Designing a minibinder for an acyl dehydratase

Target, an acyl dehydratase from Actinomycetes: MRVFTSPDQLEDAVGADLGASDWLPITQERIDRFADATDDHQWIHVDPERAKAGPFGAPIAHGYLTAALLPALMRQIYRVEARMAVNYGLNKLRFPAPVRVGSSVRAVVRLVEVTKVADAVQVVSTATVEIRGETKPAVVAEVVGRFYL

Starting binder, 93 residues: SENYSEEELIEIVREKAEKFGESGIRRFALRIVDEELDGKSEAVRIAILRRLIAFLDAMLESGDYDQALQTYPEEVIAENLVALAEKDAAAAQ

Predicted structure:
């Protein structure tokens, strides 16, 4: 895990691959809880019998579930020591491939841009959620964070 | 379905696909029949058609078109369906 304590350290790391998180298994329980939280109980996510006959052969995670994992996975990769950190959003989000129940995912992060904005440092990163054993990722994202050091 | 020839399975697919009218599901089903069977073994072609029938049945059971086909591009869904069929054919041998 990389730890940044100053804006200069962040600026010096622009273009760097910051590494990958550990693999996280995607369970049916996790998907069901996300479905409850988001009111999205489409059968492709929560009905194993129908999903087995469906286009993916198993239940799949919501695309937004896999995106929502990014903060937790990215915290395994790097930290910025700051008084406050703000998830400022995403410039880009795509879901190239589905994640089946029982698959494992991880995040891979590259630092793309660091700028000063008012009293914060804005950090733009590419984040990819990989699926173990597959070449197409579950998520391709450009994540924007603001850190008040 | 167990005793159906490939030609009979194609007819079943076409009949079920027509129940969706002019929809992405109908287009997807016909694309599989027209574009994904060539170059496959007979066992794989039959497995593709059986998987496609199961898919169409699952969609019919849900009522109006399920949002599943809208979640991923049809190409991704087709690749997944063909891969499942290839595993089915291999397991039957």
């Amino acid at each position: 895990m990389r730890v940044f304590t100053s804006p200069d350290q962040l600026e010096d790391a622009v273009g760097a691959d910051l590494g990958a998180s550990d693999w996280l298994p995607i369970t049916q329980e996790r998907i069901d809880r996300f479905a409850d939280a988001t009111d999205d109980h489409q059968w492709i996510h929560v009905d194993p019998e129908r999903a087995k006959a469906g286009p993916f052969g198993a239940p799949i995670a919501h695309g937004y579930l896999t995106a929502a994992l990014l903060p937790a996975l990215m915290r395994q990769i790097y930290r910025v020591e700051a008084r406050m950190a703000v998830n400022y959003g995403l410039n880009k989000l795509r879901f190239p491939a589905p994640v089946r129940v029982g698959s494992s995912v991880r995040a891979v992060v590259r630092l793309v841009e660091v700028t000063k904005v008012a009293d914060a440092v804005q950090v733009v990163s590419t984040a990819t959620v990989e699926i173990r054993g597959e070449t197409k990722p579950a998520v391709v994202a450009e994540v924007v964070g603001r850190f008040y050091l | 379905s167990e005793n159906y020839s490939e030609e009979e399975l194609i007819e079943i697919v076409r009949e079920k696909a027509e129940k969706f009218g002019e929809s992405g599901i109908r287009r997807f089903a016909l694309r599989i029949v027209d574009e994904e069977l060539d170059g496959k073994s007979e066992a794989v072609r039959i497995a593709i058609l059986r998987r496609l029938i199961a898919f169409l049945d699952a969609m019919l059971e849900s009522g109006d078109y399920d949002q599943a086909l809208q979640t991923y591009p049809e190409e991704v869904i087709a690749e997944n369906l063909v891969a499942l069929a290839e595993k089915d054919a291999a397991a039957a041998q």

The site on the target combines helical residues, including Trp43, Ile44 and Arg50, with loop stretches at Gly54 to Gly57 and Phe95 to Pro98. Much of it is nonpolar, though Arg50, Arg100 and Lys136 offer positive charges. Every structure and binding effect described here is computed, not measured.

The starting binder presents helices 3, 4 and 5. Its Phe55, Met59, Ser62 and Gln67 meet the target's Pro55, Trp43, Arg50 and Gln42, respectively, while its loop residue Tyr72 lies against target Ile60, Phe95, Ala97 and Pro98. On helix 5, Ile77, Asn80 and Leu84 gather around target Phe56, with Asn80 also hydrogen bonding to target Arg100 and Glu79 forming a salt bridge to target Lys136. Each variant is made from, and compared with, the best design so far, called the reference. Edits always refer to the binder.

1. The variant with E11R, A58V and Y72H is predicted to bind better. On helix 3, Val58 reaches the target's Trp43 and Arg50, which the smaller alanine did not. His72 keeps target Ala97 and Pro98 but gives up Ile60 and Phe95, and Arg11 is off the interface. Binder Thr71 now meets target Ile60, and binder Leu81 gains a hydrogen bond between its backbone and that of target Pro55. The added nonpolar surface at 58 is a plausible contributor, though no edit is isolated. This becomes the reference.

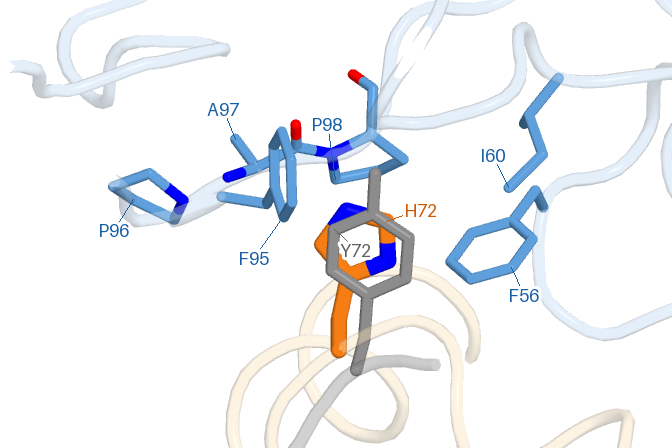
Y72H near target Phe56, Ile60 and Phe95 to Pro98, with the old side chain gray, the new one orange and target residues blue. Here and below, any dashes link polar atoms that lie close in one sampled model; the text follows the consensus of the predictions, so the two can differ.

2. S62I is expected to enhance affinity. Serine only grazes the target's Trp43 and Arg50, whereas isoleucine settles against Trp43, and neighboring binder Glu61 gains a salt bridge to target Arg50. A branched hydrocarbon probably covers the indole ring better than a small hydroxyl group can. The edit is kept.

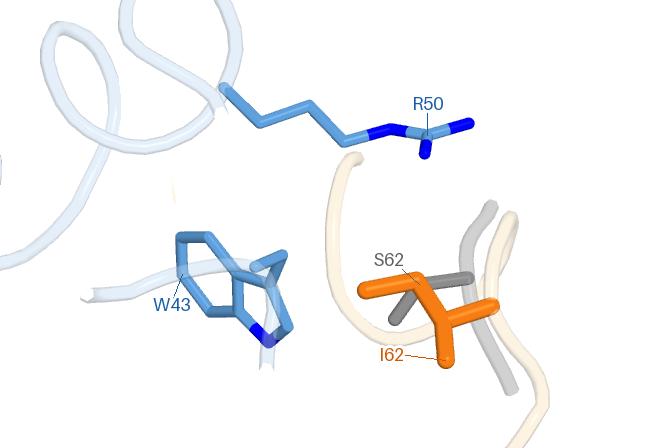
S62I beside target Trp43 and Arg50.

3. L84F is predicted to be very harmful. Leu84, on helix 5, rests against the target's Phe56 and Gly57, and with phenylalanine there the complex can no longer be modelled reliably. There are no new contacts to interpret, but a rigid ring may be too bulky so close to the target's backbone. Leucine stays.

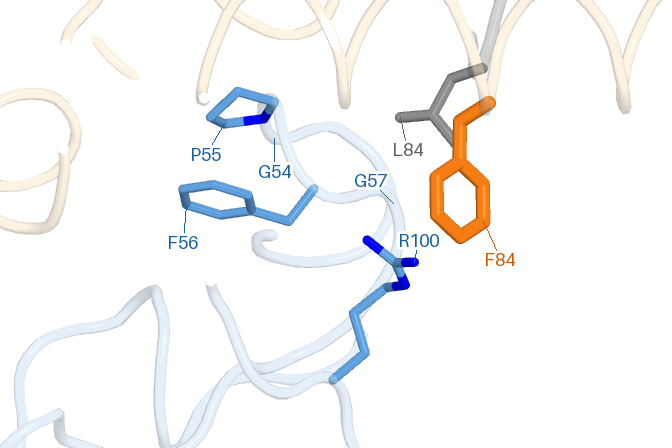
L84F with target Gly54 to Gly57 and Arg100.

4. Combining E2K, L30R, A68I and H72Y gives what is expected to be a stronger binder. Ile68, on helix 4, touches the target's Trp43, Ile44 and Pro55, where alanine had no lasting contact. The restored Tyr72 lies along target Phe95, Ala97 and Pro98, as histidine does in the reference model, but lacks its hydrogen bond to the Ala97 backbone. Binder Thr71 gains target Ile44, binder Phe55 loses target Trp43, and positions 2 and 30 do not engage the target. Filling the nonpolar space at 68 is the likeliest benefit, and all four edits carry forward.

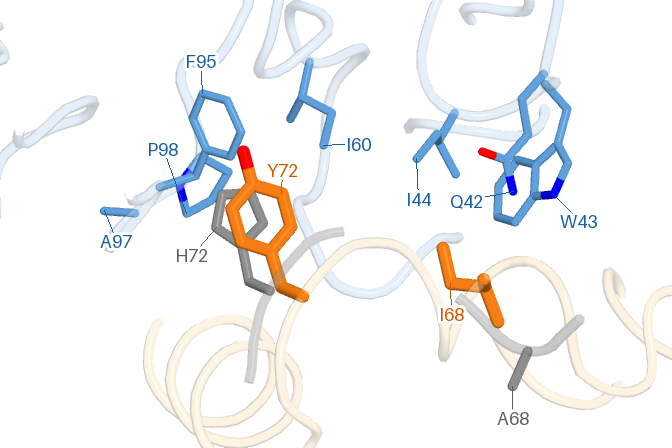
H72Y and A68I among target residues including Trp43, Ile44, Phe95 and Pro98.

5. E61R, I68L and I77V together are expected to reduce affinity sharply. Arg61 forfeits the salt bridge to the target's Arg50 and puts a like charge nearby. Leu68 holds target Ile44 and Pro55 but not Trp43, while Val77 still meets target Pro55. Binder Tyr72 also shifts from target Phe95 and Ala97 toward Ile60. Both charge and shape may be at fault, and the reference is unchanged.

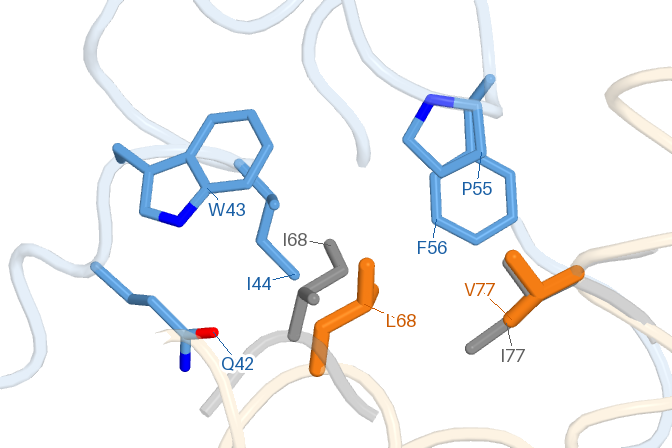
I68L and I77V near target Gln42 to Ile44, Pro55 and Phe56.

6. The set F20L, A43L, I46K and V82I is predicted to be helpful. These positions, in helices 1, 3 and 5, have no consistent contact with the target before or after, so the interface does not explain the gain. An effect on the binder's own fold is possible. The variant becomes the reference.

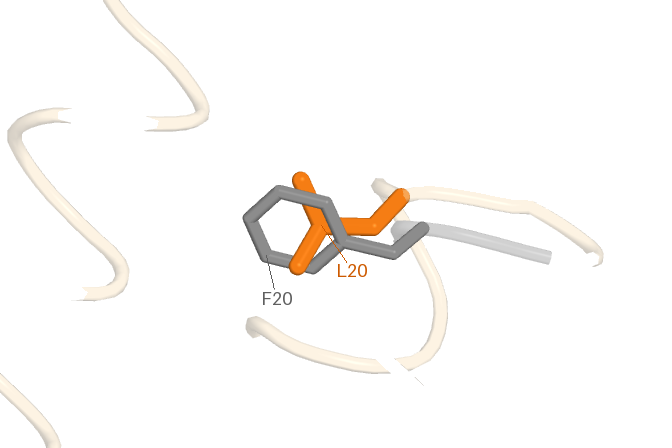
F20L, with no target residue close enough to be drawn.

7. With V58S, I62P, V76T and A78L, the design is predicted to bind worse. Ser58 trades valine's packing against the target's Trp43 and Arg50 for a backbone hydrogen bond to Arg50 and contact with Ala53. Pro62 leaves the target altogether and may distort helix 3. Thr76, like valine, only brushes target Pro96 and Pro98, and position 78 stays clear. Binder Asp64 replaces Glu61 as the salt-bridge partner of target Arg50. Uncovering target Trp43 probably matters, and the edits are dropped.

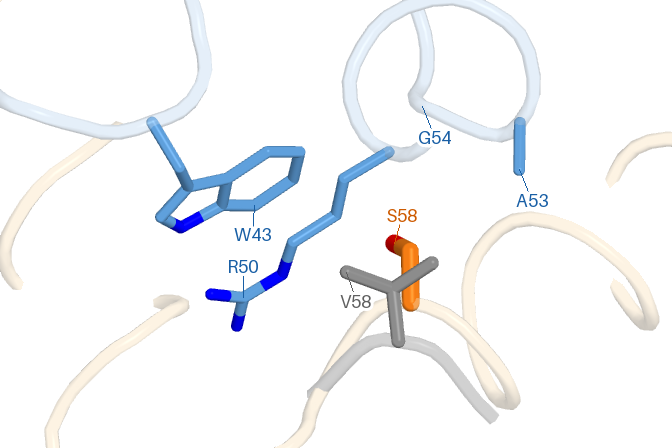
V58S beside target Trp43, Arg50, Ala53 and Gly54.

8. F55Y, V58F, V76L and N80E are expected to make a much weaker binder. In the reference, binder Phe55 and Val58 flank the target's Trp43, and binder Asn80 touches target Phe56 while hydrogen bonding to Arg100. The variant yields no trustworthy binding arrangement. Crowding by larger side chains or a charge beside target Phe56 could be responsible, but the causes cannot be separated. None of the edits is retained.

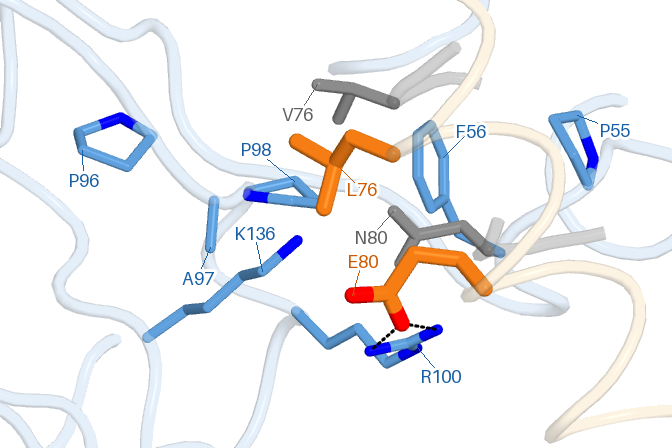
N80E and V76L near target Phe56, Pro96, Pro98, Arg100 and Lys136.

9. The combination of V58M, Y72H and V76I is predicted to be harmful. Met58 keeps valine's contacts and adds the target's Ala53, while Ile76 remains marginal. His72 moves from target Phe95, Ala97 and Pro98 to Phe56 and Ile60. Binder Glu61 loses its salt bridge, and binder Thr71 exchanges target Ile44 for a hydrogen bond to Gln42. Since histidine at 72 also appears in variant 1, its effect may depend on its surroundings. The reference stands.

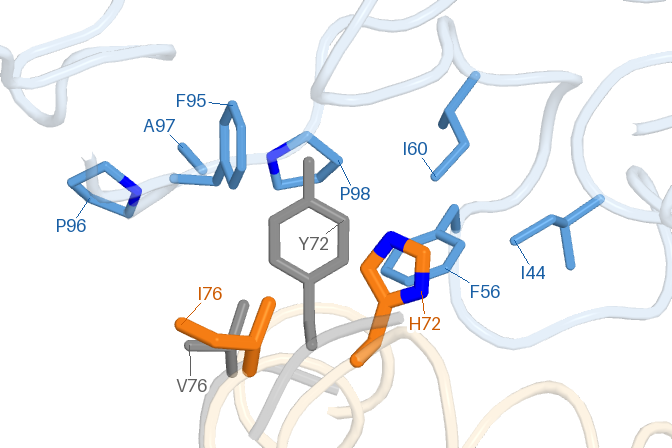
Y72H and V76I with target Ile44, Phe56, Ile60 and Phe95 to Pro98.

10. L81K is expected to reduce affinity greatly. Leu81 lies against the target's Pro55, and their backbones share a hydrogen bond. Lysine still touches that proline but bonds instead to the backbone of target Ala53 and Gly54. Elsewhere, binder Arg51 loses its hydrogen bond to the target Lys52 backbone, Thr71 loses target Ile44 and Tyr72 loses target Phe95. The new bonds apparently cannot offset a charge on a nonpolar surface and the shifts that follow. Leu81 remains.

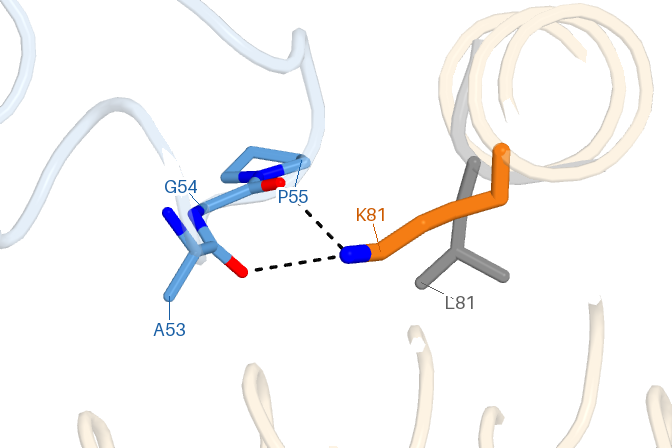
L81K next to target Ala53, Gly54 and Pro55.

11. L69F is predicted to be harmless, leaving binding about the same. Neither side chain at this helix 4 position engages the target, which fits the lack of effect. The edit is not adopted here.

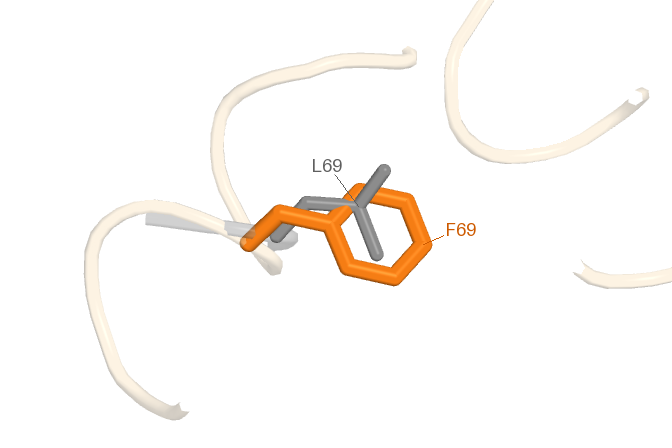
L69F, with no target residue near enough to be shown.

12. The variant carrying E61D, I68L, E79Q and L84H is predicted to bind far worse. Asp61 preserves the salt bridge to the target's Arg50, but Leu68 again loses target Trp43, and Gln79 replaces the salt bridge to target Lys136 with a hydrogen bond. His84 keeps target Phe56 and Gly57 and adds hydrogen bonds to the Phe56 backbone and Arg100. Binder Tyr72 slips off target Phe95 and Ala97. The extra polar contacts do not appear to compensate for these losses, and the variant is set aside.

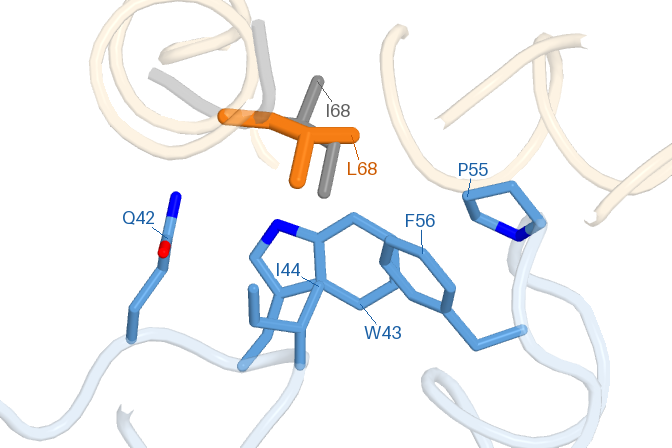
I68L with target Gln42, Trp43, Ile44, Pro55 and Phe56.

13. I25M, Q67K, L69F and Q70E are jointly expected to enhance affinity. Only position 67, on helix 4, touches the target, and lysine lies against target Gln42 much as glutamine did. Binder Leu84 additionally reaches target Pro55. L69F alone made little difference, suggesting that the other edits or the combination matter, but the contacts offer no clear explanation. This is the new reference.

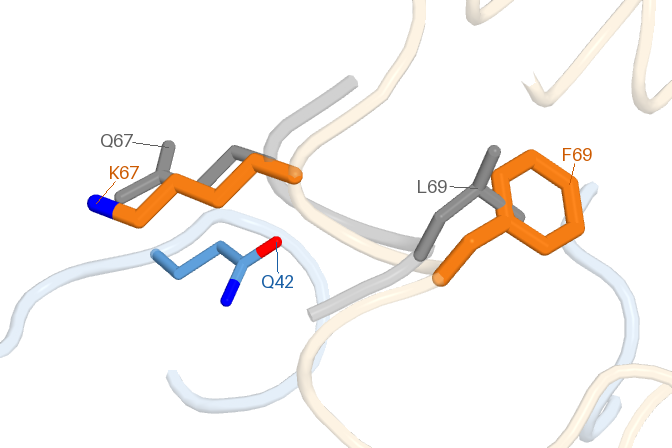
Q67K and L69F, shown with target Gln42.

14. K67E, I68L and L84M produce what is expected to be a far weaker binder. Glu67 still meets the target's Gln42, with the charge reversed. Leu68 retains only target Ile44, losing Trp43 and Pro55, and Met84 also lets go of Pro55. Binder Thr71 loses target Ile44. Every variant with Leu68 lacks its contact with target Trp43, which suggests that isoleucine's branching fits better, although that edit is never tested alone. The reference is retained.

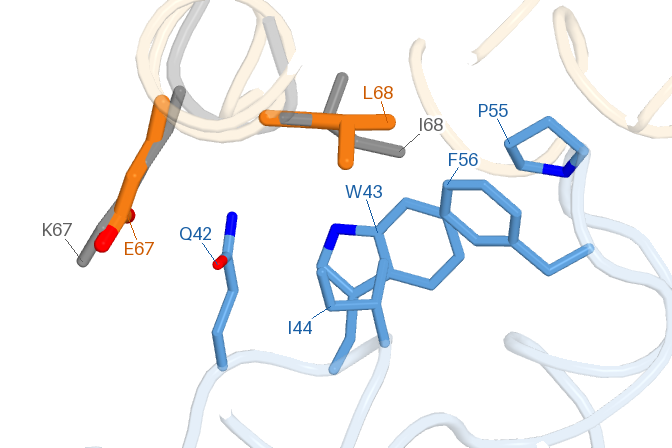
I68L and K67E near target Gln42 to Ile44, Pro55 and Phe56.

15. A54L, F55L, I77V and E79Q are predicted to weaken binding. Leu54 skims the target's Ala53 as alanine did, and Leu55 preserves phenylalanine's contacts with target Trp43 and Pro55. The shorter Val77 no longer reaches target Phe56, Gln79 again gives only a hydrogen bond to target Lys136, and binder Thr71 loses target Ile44. Several small losses may add up, and these edits are discarded.

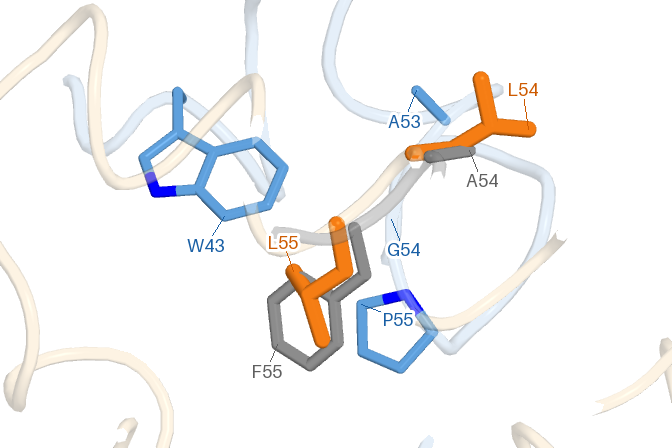
F55L and A54L beside target Trp43 and Ala53 to Pro55.

The best design overall is variant 13, which accumulates the edits of variants 1, 2, 4, 6 and 13, with position 72 back at tyrosine. It is predicted to bind far better than the starting design, and its interface is modelled with confidence.

Final sequence: SKNYSEEELIRIVREKAEKLGESGMRRFARRIVDEELDGKSELVRKAILRRLIAFLDVMLEIGDYDKIFETYPEEVIAENLIALAEKDAAAAQ

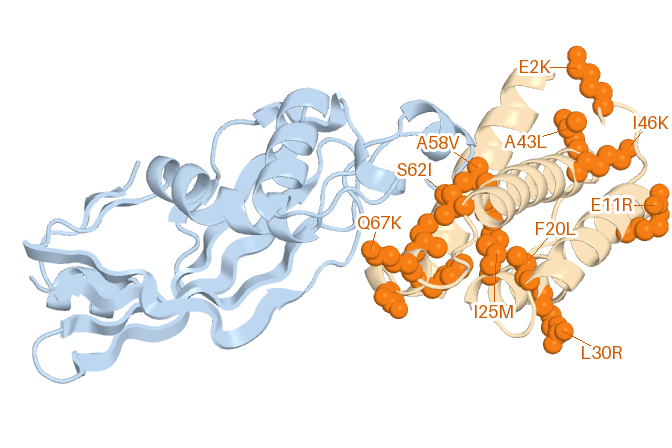
The final complex, with the target pale blue, the binder pale orange and side chains that differ from the start as orange spheres.

For this target, the predictions favor close-fitting nonpolar cover of Trp43, Ile44, Pro55 and Phe56. Binder Phe55, Val58, Met59, Ile62 and Ile68 surround target Trp43, with Ile68 and Thr71 also meeting target Ile44. Binder Ile77, Leu81 and Leu84 follow the target's Pro55 to Gly57 loop, and Tyr72 covers target Phe95, Ala97 and Pro98. The favored polar partners are binder Glu61 for target Arg50, Glu79 for target Lys136 and Asn80 for target Arg100.

Single edits give the firmest guidance: the predictions favor isoleucine over serine at 62, and leucine over both lysine at 81 and phenylalanine at 84. Grouped edits argue more tentatively against leucine at 68, proline at 62, valine at 77, arginine at 61 and glutamine at 79. Additional hydrogen bonds are not predicted to rescue a design that gives up its nonpolar fit.